Biochemist: The target is acyl carrier protein, with this sequence: MPPPSPGPATAAATHRKEPDVTGDLTRILTDDLKLPADRLTDDASLDDAGFDSLAVVELSVLLTDRYGIDISDSDIWDAATLGQLDLLIITRRSGR

The starting design is an antibody Fv: VH: EVKLQESGGGLVQPGGSLKLSCATSGFTFSSYPMYWVRQTPEKRLEWVAYIGRAGGYPYYPDTVKGRFTISRDNAKNTLYLQMSRLKSEDTAMYYCARGLKQGGLGYWGQGTTVTVSS VL: DIVLTQSPSSLSASLGDTITITCHASQNIYYFLSWYQQKPGNIPKLLIYKASNLHTGVPSRFSGSGSGTGFTLTISSLQPEDIATYYCQQDLRYPGTFGGGTKLEIK

In silico complex, binder last:
């Protein structure tokens, strides 16, 4: 049952912009990219978290599809930590 | 100048163990993931180990998984490869290497030779 | 593991020739392919990264092309110092596998 649009439960949209990006990133990394959950800390580097180039490419595609933002594999590699990557995603989504 | 210098190679019998070291200088070692690559006597190049900059996510191909352990000591700017249950197929020149951010293994040491022979 | 197949395994050419070496990947690796040169008695040296980008200090007579599963290294105006074995490597997925090498000789 797709809901007809009652209106915006979606006051949730403004609230969710801030806290849910972190949860969304974690789910993408574990569920879609199959990275080990125990290495996904805010201060972990991408290489310590187990990213190879395929993981970076797939993340870029998923972020574009899911959030509609243009974020390159180079932008992702430039994030020094997962926490900085999460902040980058939040910033790019907000600056639209 | 980036420098990588391997040591610890030698002659060892099958089933034996050996620990290789790679001393590094000229860059911030703790900021880079590191690699071990070997070259067989037939001149084939084989990627044998990878480790993240803080020691995370060590990775090995099936040919050495369970027998080789990569590690690093960032306070000493040194990368290690512990090799156990060595086979004649492990005979090779062993290089440590550092990748470039844009791609490829841009820095290689001079290598250390491991010979596994009875 | 992603298998890289280089062709030819050896090649003999004359000074001044243009030669090509190919590398075929067993699955799509996009542009994540590097080329290396190893002169006799020396360590491997990066030539090209991400299929087509020359590493610093590499002469412009070297070029790379391709994406997906098919890649080519081209050496134009062949020089004596180009005597070497050339290897491709994929760095899309661990383990970052190498091709079998192409030995280039000058006749």
């Amino acid at each position: 049952m797709p809901p007809p649009s009652p209106g915006p439960a979606t006051a949730a949209a403004t609230h969710r912009k801030e806290p849910d990006v972190t949860g969304d990133l974690t789910r993408i990394l574990t569920d879609d990219l199959k990275l080990p959950a125990d290495r996904l800390t805010d201060d972990a580097s991408l290489d310590d978290a187990g990213f190879d180039s395929l993981a970076v490419v797939e993340l870029s595609v998923l972020l574009t599809d899911r959030y509609g933002i243009d974020i390159s594999d180079s932008d992702i590699w430039d994030a020094a930590t997962l926490g900085q990557l999460d902040l980058l995603i939040i910033t790019r989504r907000s600056g639209r | 100048e980036v420098k990588l210098q391997e040591s610890g190679g030698g002659l060892v019998q099958p089933g034996g163990s050996l620990k290789l070291s790679c001393a590094t200088s000229g860059f911030t070692f703790s900021s880079y993931p590191m690699y071990w690559v070997r070259q067989t006597p037939e001149k084939r190049l084989e990627w044998v180990a990878y480790i993240g900059r803080a020691g995370g996510y060590p990775y090995y191909p099936d040919t050495v998984k369970g027998r080789f352990t990569i590690s690093r000591d960032n306070a000493k700017n040194t990368l290690y490869l512990q090799m156990s249950r060595l086979k004649s197929e492990d005979t090779a020149m062993y290089y440590c290497a550092r990748g470039l951010k844009q791609g490829g293994l841009g820095y290689w040491g001079q290598g250390t030779t491991v010979t596994v022979s009875s | 593991d992603i298998v890289l197949t280089q062709s030819p395994s050896s090649l003999s050419a004359s000074l001044g020739d243009t030669i090509t070496i190919t590398c075929h990947a067993s699955q799509n690796i996009y542009y994540f392919l590097s080329w290396y040169q190893q002169k006799p008695g020396n360590i491997p040296k990066l030539l090209i990264y991400k299929a087509s980008n020359l590493h610093t200090g590499v002469p412009s007579r070297f070029s790379g092309s391709g994406s997906g599963t098919g890649f080519t290294l081209t050496i134009s105006s062949l020089q004596p110092e180009d005597i070497a074995t050339y290897y491709c490597q994929q760095d899309l997925r661990y383990p970052g596998t190498f091709g079998g090498g192409t030995k280039l000789e000058i006749k």

How does it sit?

Structural biologist: All structures and outcomes here are computed predictions, so real binding may differ. Binder residues carry HC or LC, for heavy or light chain, and unlabelled residues are the target's. Numbering is sequential along each chain.

The second HC loop grips Asp47 and Asp48, with HC Arg53 making a salt bridge to Asp47. HC Lys101 pairs with Asp78. The light chain covers Phe51 through Leu54, plus Val57 and Asp73.

Biochemist: What happens with HC p.Pro33Ser, p.Arg53Lys and p.Gly56Arg, plus LC p.His55Phe?

Structural biologist: HC Pro33 rests against Asp47, HC Arg53 engages Ser45, Asp47 and Asp48, and the HC Gly56 backbone hydrogen-bonds to Asp48. LC His55 has no stable contact. This variant is expected to hurt. The lysine keeps a backbone bond to Asp47, but the salt bridge and two bonds to Asp48 disappear, probably loosening the grip on this acidic pair.

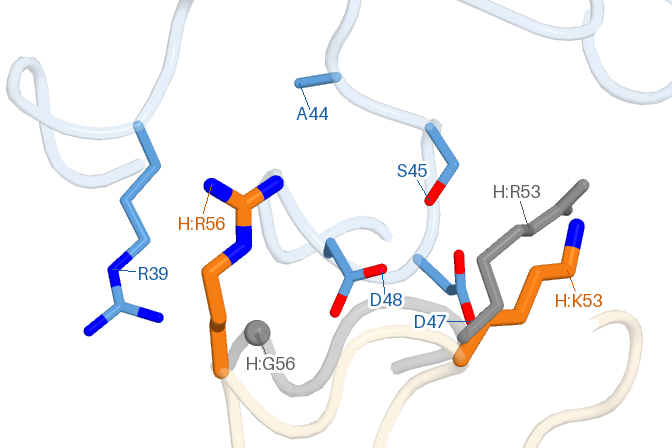
HC p.Arg53Lys and p.Gly56Arg near Ser45, Asp47 and Asp48, with old side chains gray, new ones orange and target residues blue. Here and below, any dashes link polar atoms that lie close in one sampled model; some don't hold up in repeat predictions, and the text doesn't count them.

Biochemist: And HC p.Gln102Glu and p.Gly104Ala with LC p.Phe32Tyr and p.His55Phe?

Structural biologist: Only LC Phe32 has consistent contacts, against Ser53 and Val57. The set is expected to help and becomes the working design. LC Tyr32 keeps that packing and hydrogen-bonds to Asp73, HC Glu102 grazes Ser53 and Trp77, and HC Tyr50 gains a bond to the Asp47 backbone. The added hydroxyl plausibly suits the carboxylate, though its contribution is not isolated.

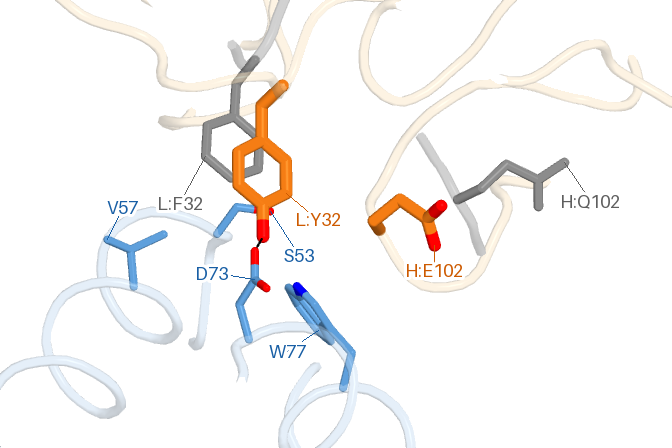
LC p.Phe32Tyr and HC p.Gln102Glu with Ser53, Val57, Asp73 and Trp77.

Biochemist: What about HC p.Tyr50Leu alone?

Structural biologist: That tyrosine makes the bond to the Asp47 backbone. Replacing it is expected to hurt badly, and no reliable binding pose emerges. Beyond the bond, the aromatic ring may support the neighbouring loops in a way leucine cannot.

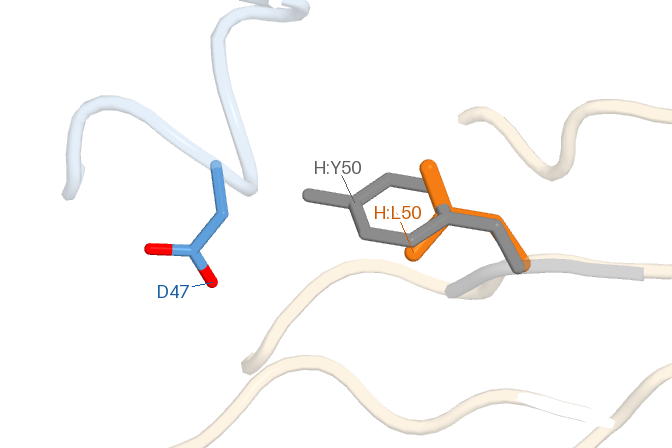
HC p.Tyr50Leu beside Asp47, overlaid on the earlier pose.

Biochemist: How do HC p.Pro33Gly, p.Tyr57Phe and p.Lys101Met fare with LC p.Leu92Ile?

Structural biologist: HC Pro33 meets Asp47, HC Tyr57 meets Pro36 and Gly50, and HC Lys101 pairs with Asp78. LC Leu92 lies against Ser53 and Leu54, bonding backbone to backbone. Together the mutations are expected to hurt. Isoleucine preserves those contacts and phenylalanine meets Arg39 and Gly50, but methionine cannot form the salt bridge and glycine hardly reaches Asp47. Either loss could contribute.

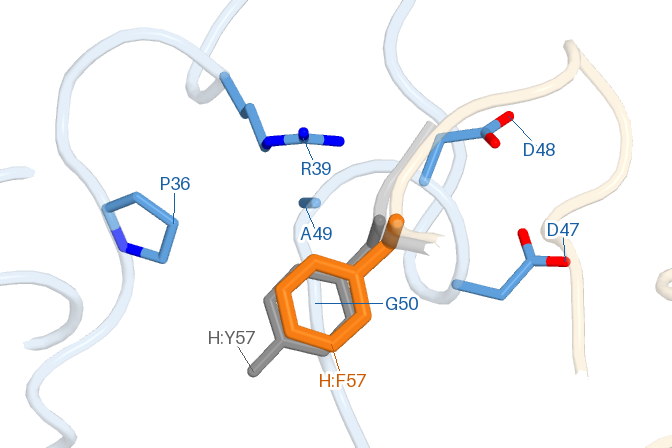
HC p.Tyr57Phe near Pro36, Arg39 and Gly50.

Biochemist: And HC p.Tyr57Asn by itself?

Structural biologist: The tyrosine lies against Pro36 and Gly50. Asparagine is expected to help, and it joins the working design. It contacts Asp48 and Gly50 and hydrogen-bonds to the Asp47 backbone. A compact amide seems to suit this polar loop here, even though HC Tyr50 loses its bond to Asp47 and LC Tyr94 loses one to Asp52.

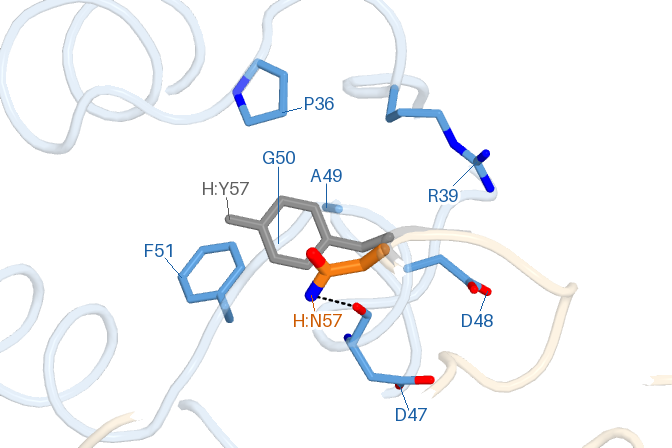
HC p.Tyr57Asn with Pro36, Asp47, Asp48 and Gly50.

Biochemist: What of HC p.Pro33Val, p.Tyr50Arg and p.Ala54Pro, with LC p.Arg93Pro?

Structural biologist: HC Pro33 contacts Asp47, which HC Tyr50 now only brushes. The HC Ala54 backbone bonds to Asp48, and LC Arg93 leans on Leu54. This combination is expected to hurt greatly. HC Arg50 gains a salt bridge to Asp47, but HC positions 53 and 54 lose their backbone bonds to the aspartates, and Leu54 packing fades. Proline has no backbone hydrogen to donate, which may be part of the cost.

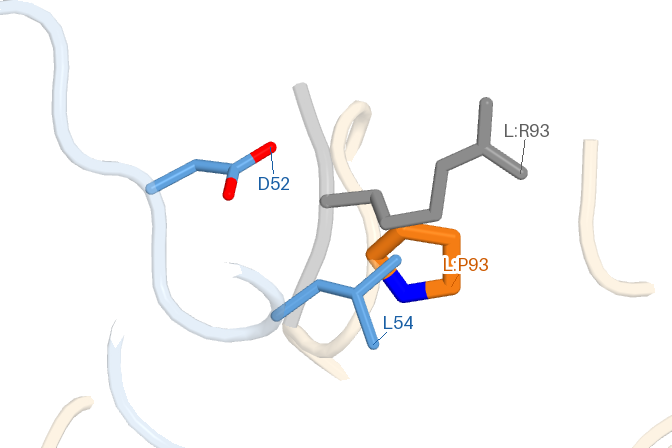
LC p.Arg93Pro beside Asp52 and Leu54.

Biochemist: Suppose the mutations are HC p.Asn57His and p.Glu102Arg, with LC p.Tyr30Thr and p.Asp91Leu?

Structural biologist: HC Asn57 bonds to Asp47, and HC Glu102 skims Ser53 and Trp77. LC Tyr30 covers Val57, and the LC Asp91 backbone bonds to Ser53. The variant is expected to hurt severely. It cannot be placed with confidence, so contacts offer no explanation.

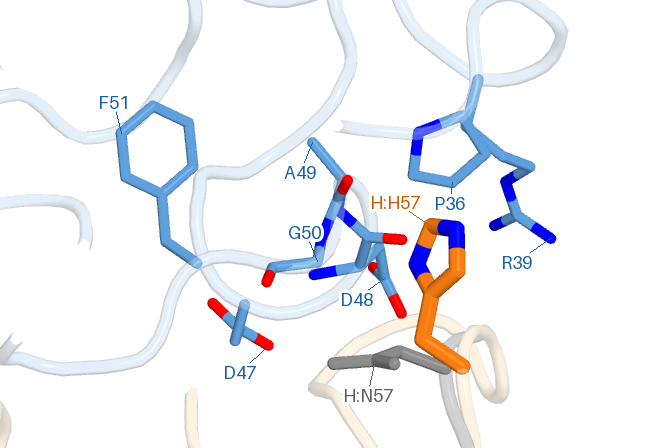
HC p.Asn57His near Asp47, Asp48 and Gly50, on the earlier pose.

Biochemist: How about HC p.Arg53Lys, p.Gly56Asp and p.Asn57Arg, plus LC p.Tyr94Ser?

Structural biologist: Those HC residues hold Asp47 and Asp48, while LC Tyr94 bonds to the Phe51 backbone and rests on Asp52. Changing all four is expected to hurt a great deal, leaving the pose uncertain. Adding a carboxylate beside two target aspartates may be one problem.

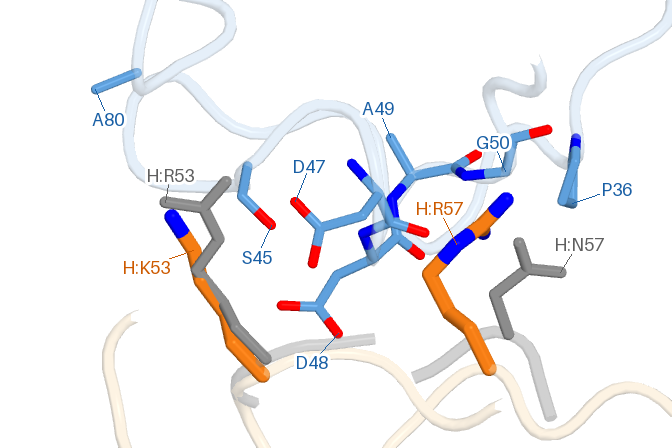
HC p.Arg53Lys and p.Asn57Arg near Asp47, Asp48 and Gly50, on the earlier pose.

Biochemist: And HC p.Tyr50Thr and p.Glu102Asp with LC p.Tyr30Val and p.Tyr31Asp?

Structural biologist: The HC pair make only glancing contacts. LC Tyr30 sits on Val57, and LC Tyr31 bonds to Asp73. These mutations are expected to hurt markedly, and no dependable complex is predicted. Removing three aromatic rings and putting an acid near Asp73 are both possible causes.

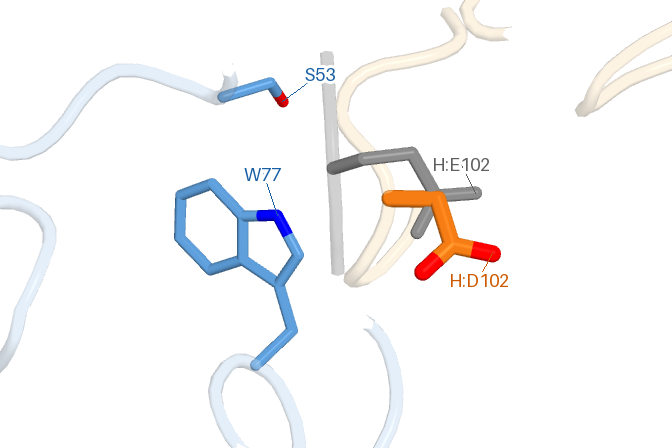
HC p.Glu102Asp with Ser53 and Trp77, on the earlier pose.

Biochemist: What does LC p.Tyr94Arg do alone?

Structural biologist: The tyrosine bonds to the Phe51 backbone and lies against Asp52. The swap is expected to make little difference, so the working design stays. Arginine reproduces both contacts, suggesting that either long hydrogen-bond donor serves.

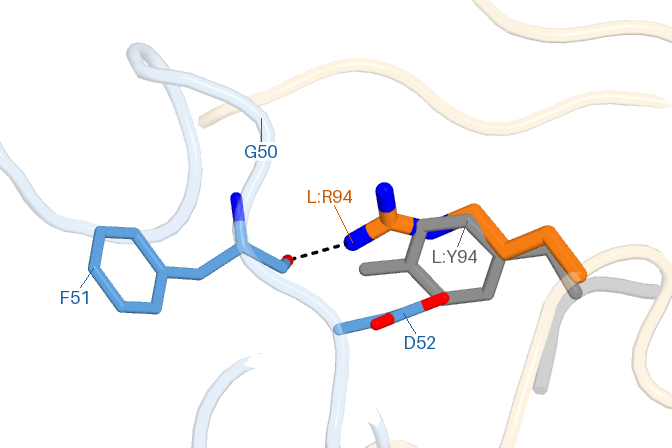
LC p.Tyr94Arg beside Gly50, Phe51 and Asp52.

Biochemist: What about HC p.Tyr50Gln and p.Gly56Pro with LC p.Tyr31Asn and p.Leu92Ile?

Structural biologist: HC Tyr50 brushes Asp47, HC Gly56 bonds to Asp48, LC Tyr31 bonds to Asp73, and LC Leu92 holds Ser53 and Leu54. The set is expected to hurt. Isoleucine again keeps its contacts, but proline only rests against Asp48, and the shorter asparagine misses Asp73. Bonds from HC Asn57 and LC Tyr94 also vanish. These losses apparently outweigh a new salt bridge from LC Lys50 to Asp73.

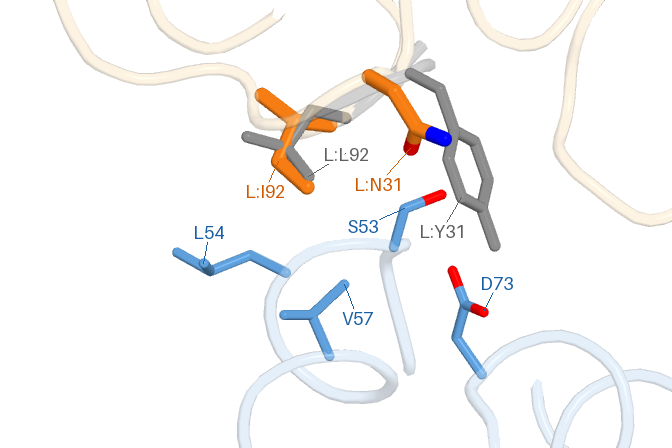
LC p.Leu92Ile and p.Tyr31Asn with Ser53, Leu54, Val57 and Asp73.

Biochemist: And HC p.Tyr50Phe, p.Gly52Ser and p.Asn57Tyr, plus LC p.Tyr94Arg?

Structural biologist: HC Tyr50 grazes Asp47, and HC Gly52 grazes both Asp47 and Asp48. HC Asn57 engages those two and Gly50, while LC Tyr94 meets Phe51 and Asp52. This variant is expected to help, and all four mutations enter the working design.

HC Ser52 fits against both aspartates and hydrogen-bonds to Asp48, although three backbone bonds to Asp48 go. HC Tyr57 contacts Gly50, HC Glu102 settles against Trp77, and LC Arg94 keeps the tyrosine's contacts. HC Phe50 retains a ring near Asp47. The small serine hydroxyl may fill a polar gap, but no single mutation can take the credit.

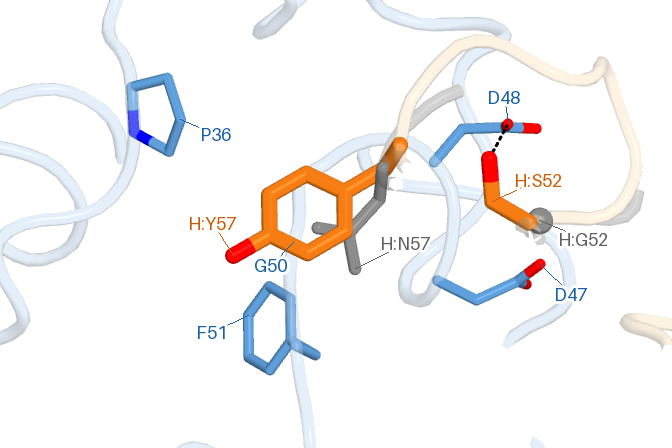
HC p.Asn57Tyr and p.Gly52Ser near Asp47, Asp48 and Gly50.

Biochemist: What follows from HC p.Ser52Leu, p.Arg53Asn and p.Tyr57Ser with LC p.Tyr32Phe?

Structural biologist: HC Ser52 and HC Arg53 clasp the aspartate pair, HC Tyr57 meets Gly50, and LC Tyr32 contacts Ser53, Val57 and Asp73. Replacing them is expected to hurt heavily. No convincing pose remains, perhaps because a positive charge and two acid-binding hydroxyls go at once.

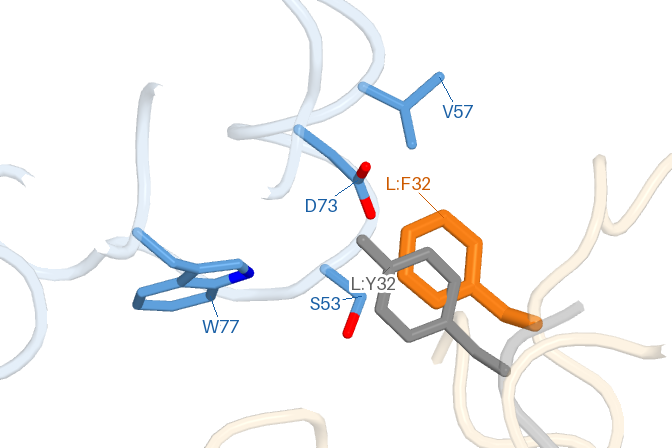
LC p.Tyr32Phe with Ser53, Val57, Asp73 and Trp77.

Biochemist: And HC p.Arg53Asn with LC p.Tyr31Asn, p.Leu92Ile and p.Arg94Ile?

Structural biologist: HC Arg53 pairs with Asp47, LC Tyr31 bonds to Asp73, and LC Leu92 and LC Arg94 span Phe51 through Leu54. The combination is expected to hurt sharply. Its placement is unresolved, but shorter side chains plausibly fail to reach their polar partners.

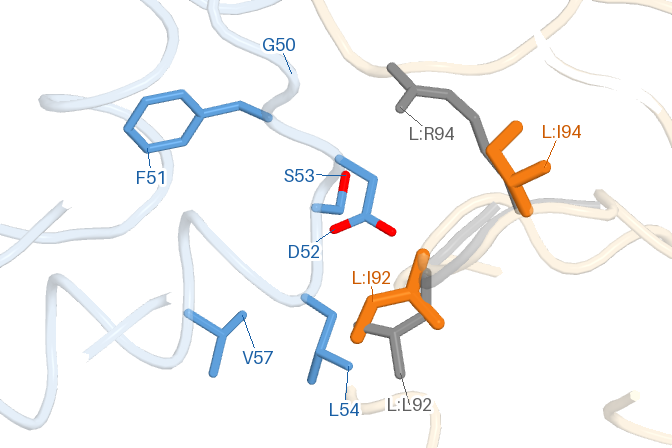
LC p.Leu92Ile and p.Arg94Ile along Phe51 through Leu54, on the earlier pose.

Biochemist: How do HC p.Phe50Gly, p.Ser52Gly and p.Lys101Gln fare with LC p.Asp91Leu?

Structural biologist: HC Phe50 skims Asp47, HC Ser52 bonds to Asp48, HC Lys101 pairs with Asp78, and LC Asp91 bonds to Ser53. They are expected to hurt badly once mutated this way, with no trustworthy pose. Two glycines may leave the loop unsupported, and glutamine lacks the charge for a salt bridge.

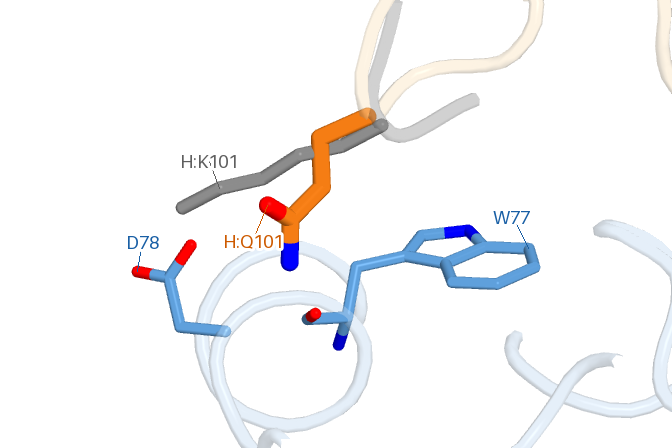
HC p.Lys101Gln near Trp77 and Asp78, on the earlier pose.

Biochemist: What about HC p.Ala54Pro with LC p.Tyr32Gln, p.Arg93Asp and p.Arg94Phe?

Structural biologist: HC Ala54 bonds to Asp48, LC Tyr32 to Asp73 and LC Arg94 to Phe51, while LC Arg93 touches Leu54. This variant is expected to hurt greatly. The prediction settles on no clear arrangement. Lost donors and extra negative charge facing an acidic surface are reasonable suspects.

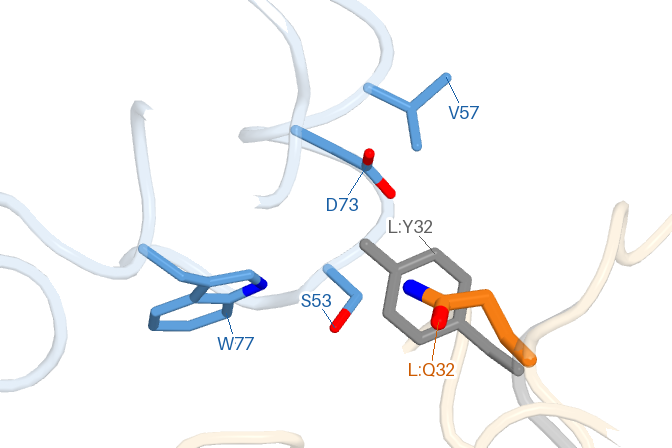
LC p.Tyr32Gln with Ser53, Val57 and Asp73, on the earlier pose.

Biochemist: And HC p.Ser52Tyr, p.Arg53Lys and p.Ala54Tyr, plus LC p.Leu92Thr?

Structural biologist: The HC trio wraps Asp47 and Asp48, and LC Leu92 holds Ser53 and Leu54. Together these mutations are expected to hurt severely. Without a reliable pose the cause is uncertain, though two large rings could crowd the loop.

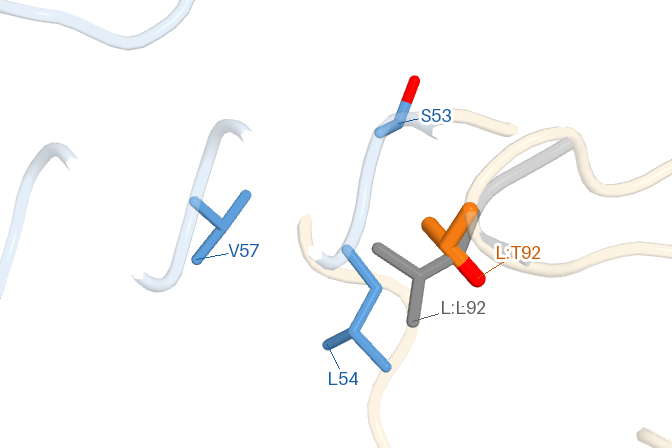
LC p.Leu92Thr near Ser53, Leu54 and Val57, on the earlier pose.

Biochemist: What happens with HC p.Pro33Ser, p.Arg53Ser, p.Gly56Arg and p.Ala104Gly?

Structural biologist: HC Pro33 touches Asp47, HC Arg53 holds Ser45 and Asp47, HC Gly56 brushes Arg39 and Asp48, and HC Ala104 has no lasting contact. The set is expected to hurt. HC Ser53 bonds to Ser45 and both aspartates, and the HC Arg56 backbone bonds to Asp48. However, the Asp47 salt bridge is gone, and HC Glu102 loses its Trp77 packing and sits near the like-charged Asp78. Extra hydrogen bonds may not offset poorer charge pairing.

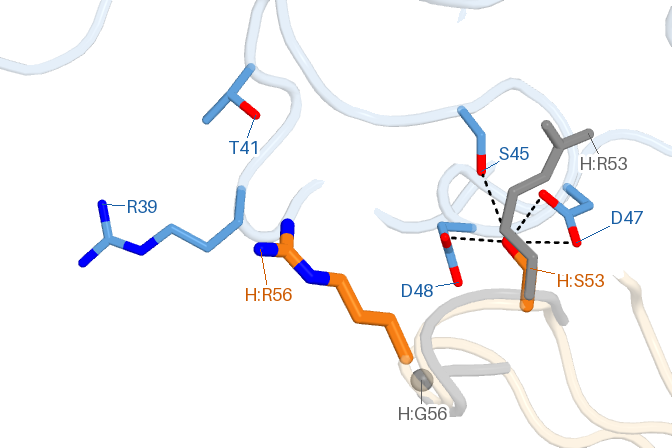
HC p.Arg53Ser and p.Gly56Arg near Ser45, Asp47 and Asp48.

Biochemist: Which design comes out best?

Structural biologist: The one carrying HC p.Tyr50Phe, p.Gly52Ser, p.Gln102Glu and p.Gly104Ala, with LC p.Phe32Tyr, p.His55Phe and p.Tyr94Arg. HC position 57 is back to tyrosine. It is predicted to be far better than the start, with a confidently modelled interface.

Its sequence is: VH: EVKLQESGGGLVQPGGSLKLSCATSGFTFSSYPMYWVRQTPEKRLEWVAFISRAGGYPYYPDTVKGRFTISRDNAKNTLYLQMSRLKSEDTAMYYCARGLKEGALGYWGQGTTVTVSS VL: DIVLTQSPSSLSASLGDTITITCHASQNIYYYLSWYQQKPGNIPKLLIYKASNLFTGVPSRFSGSGSGTGFTLTISSLQPEDIATYYCQQDLRRPGTFGGGTKLEIK

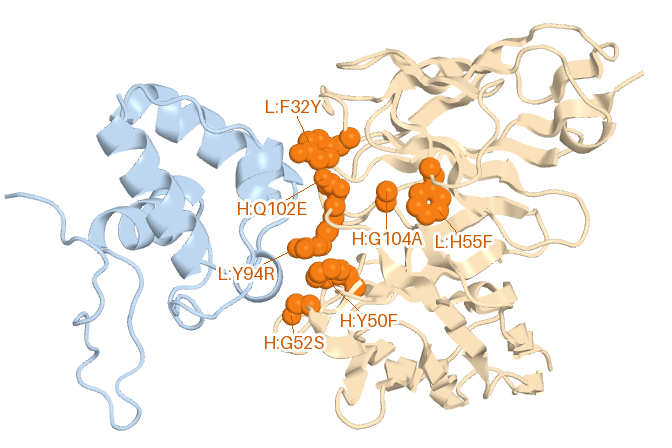
The whole final complex, with the target pale blue, the binder pale orange and side chains differing from the start as orange spheres.

Biochemist: So what does this target want from a binder?

Structural biologist: The predictions favor hydrogen-bond donors and well-placed positive charges facing its aspartates. HC Pro33, HC Ser52, HC Arg53 and the HC Ala54 backbone hold Asp47 and Asp48. HC Lys101 pairs with Asp78, and LC Tyr31 and LC Tyr32 bond to Asp73. Packing comes from LC Tyr30 and LC Tyr32 on Val57, LC Leu92 and LC Arg93 on Leu54, and HC Glu102 on Trp77.

An aromatic ring appears preferred at HC position 50, and LC position 94 accepts tyrosine or arginine. At HC position 57, asparagine is favored as a lone mutation, although the best design has tyrosine.

Most other evidence comes from grouped mutations and is less certain. It argues against replacing HC Arg53 or HC Lys101, putting bulk at HC position 52, placing proline at HC position 54 or 56, and shortening the tyrosines that reach Asp73.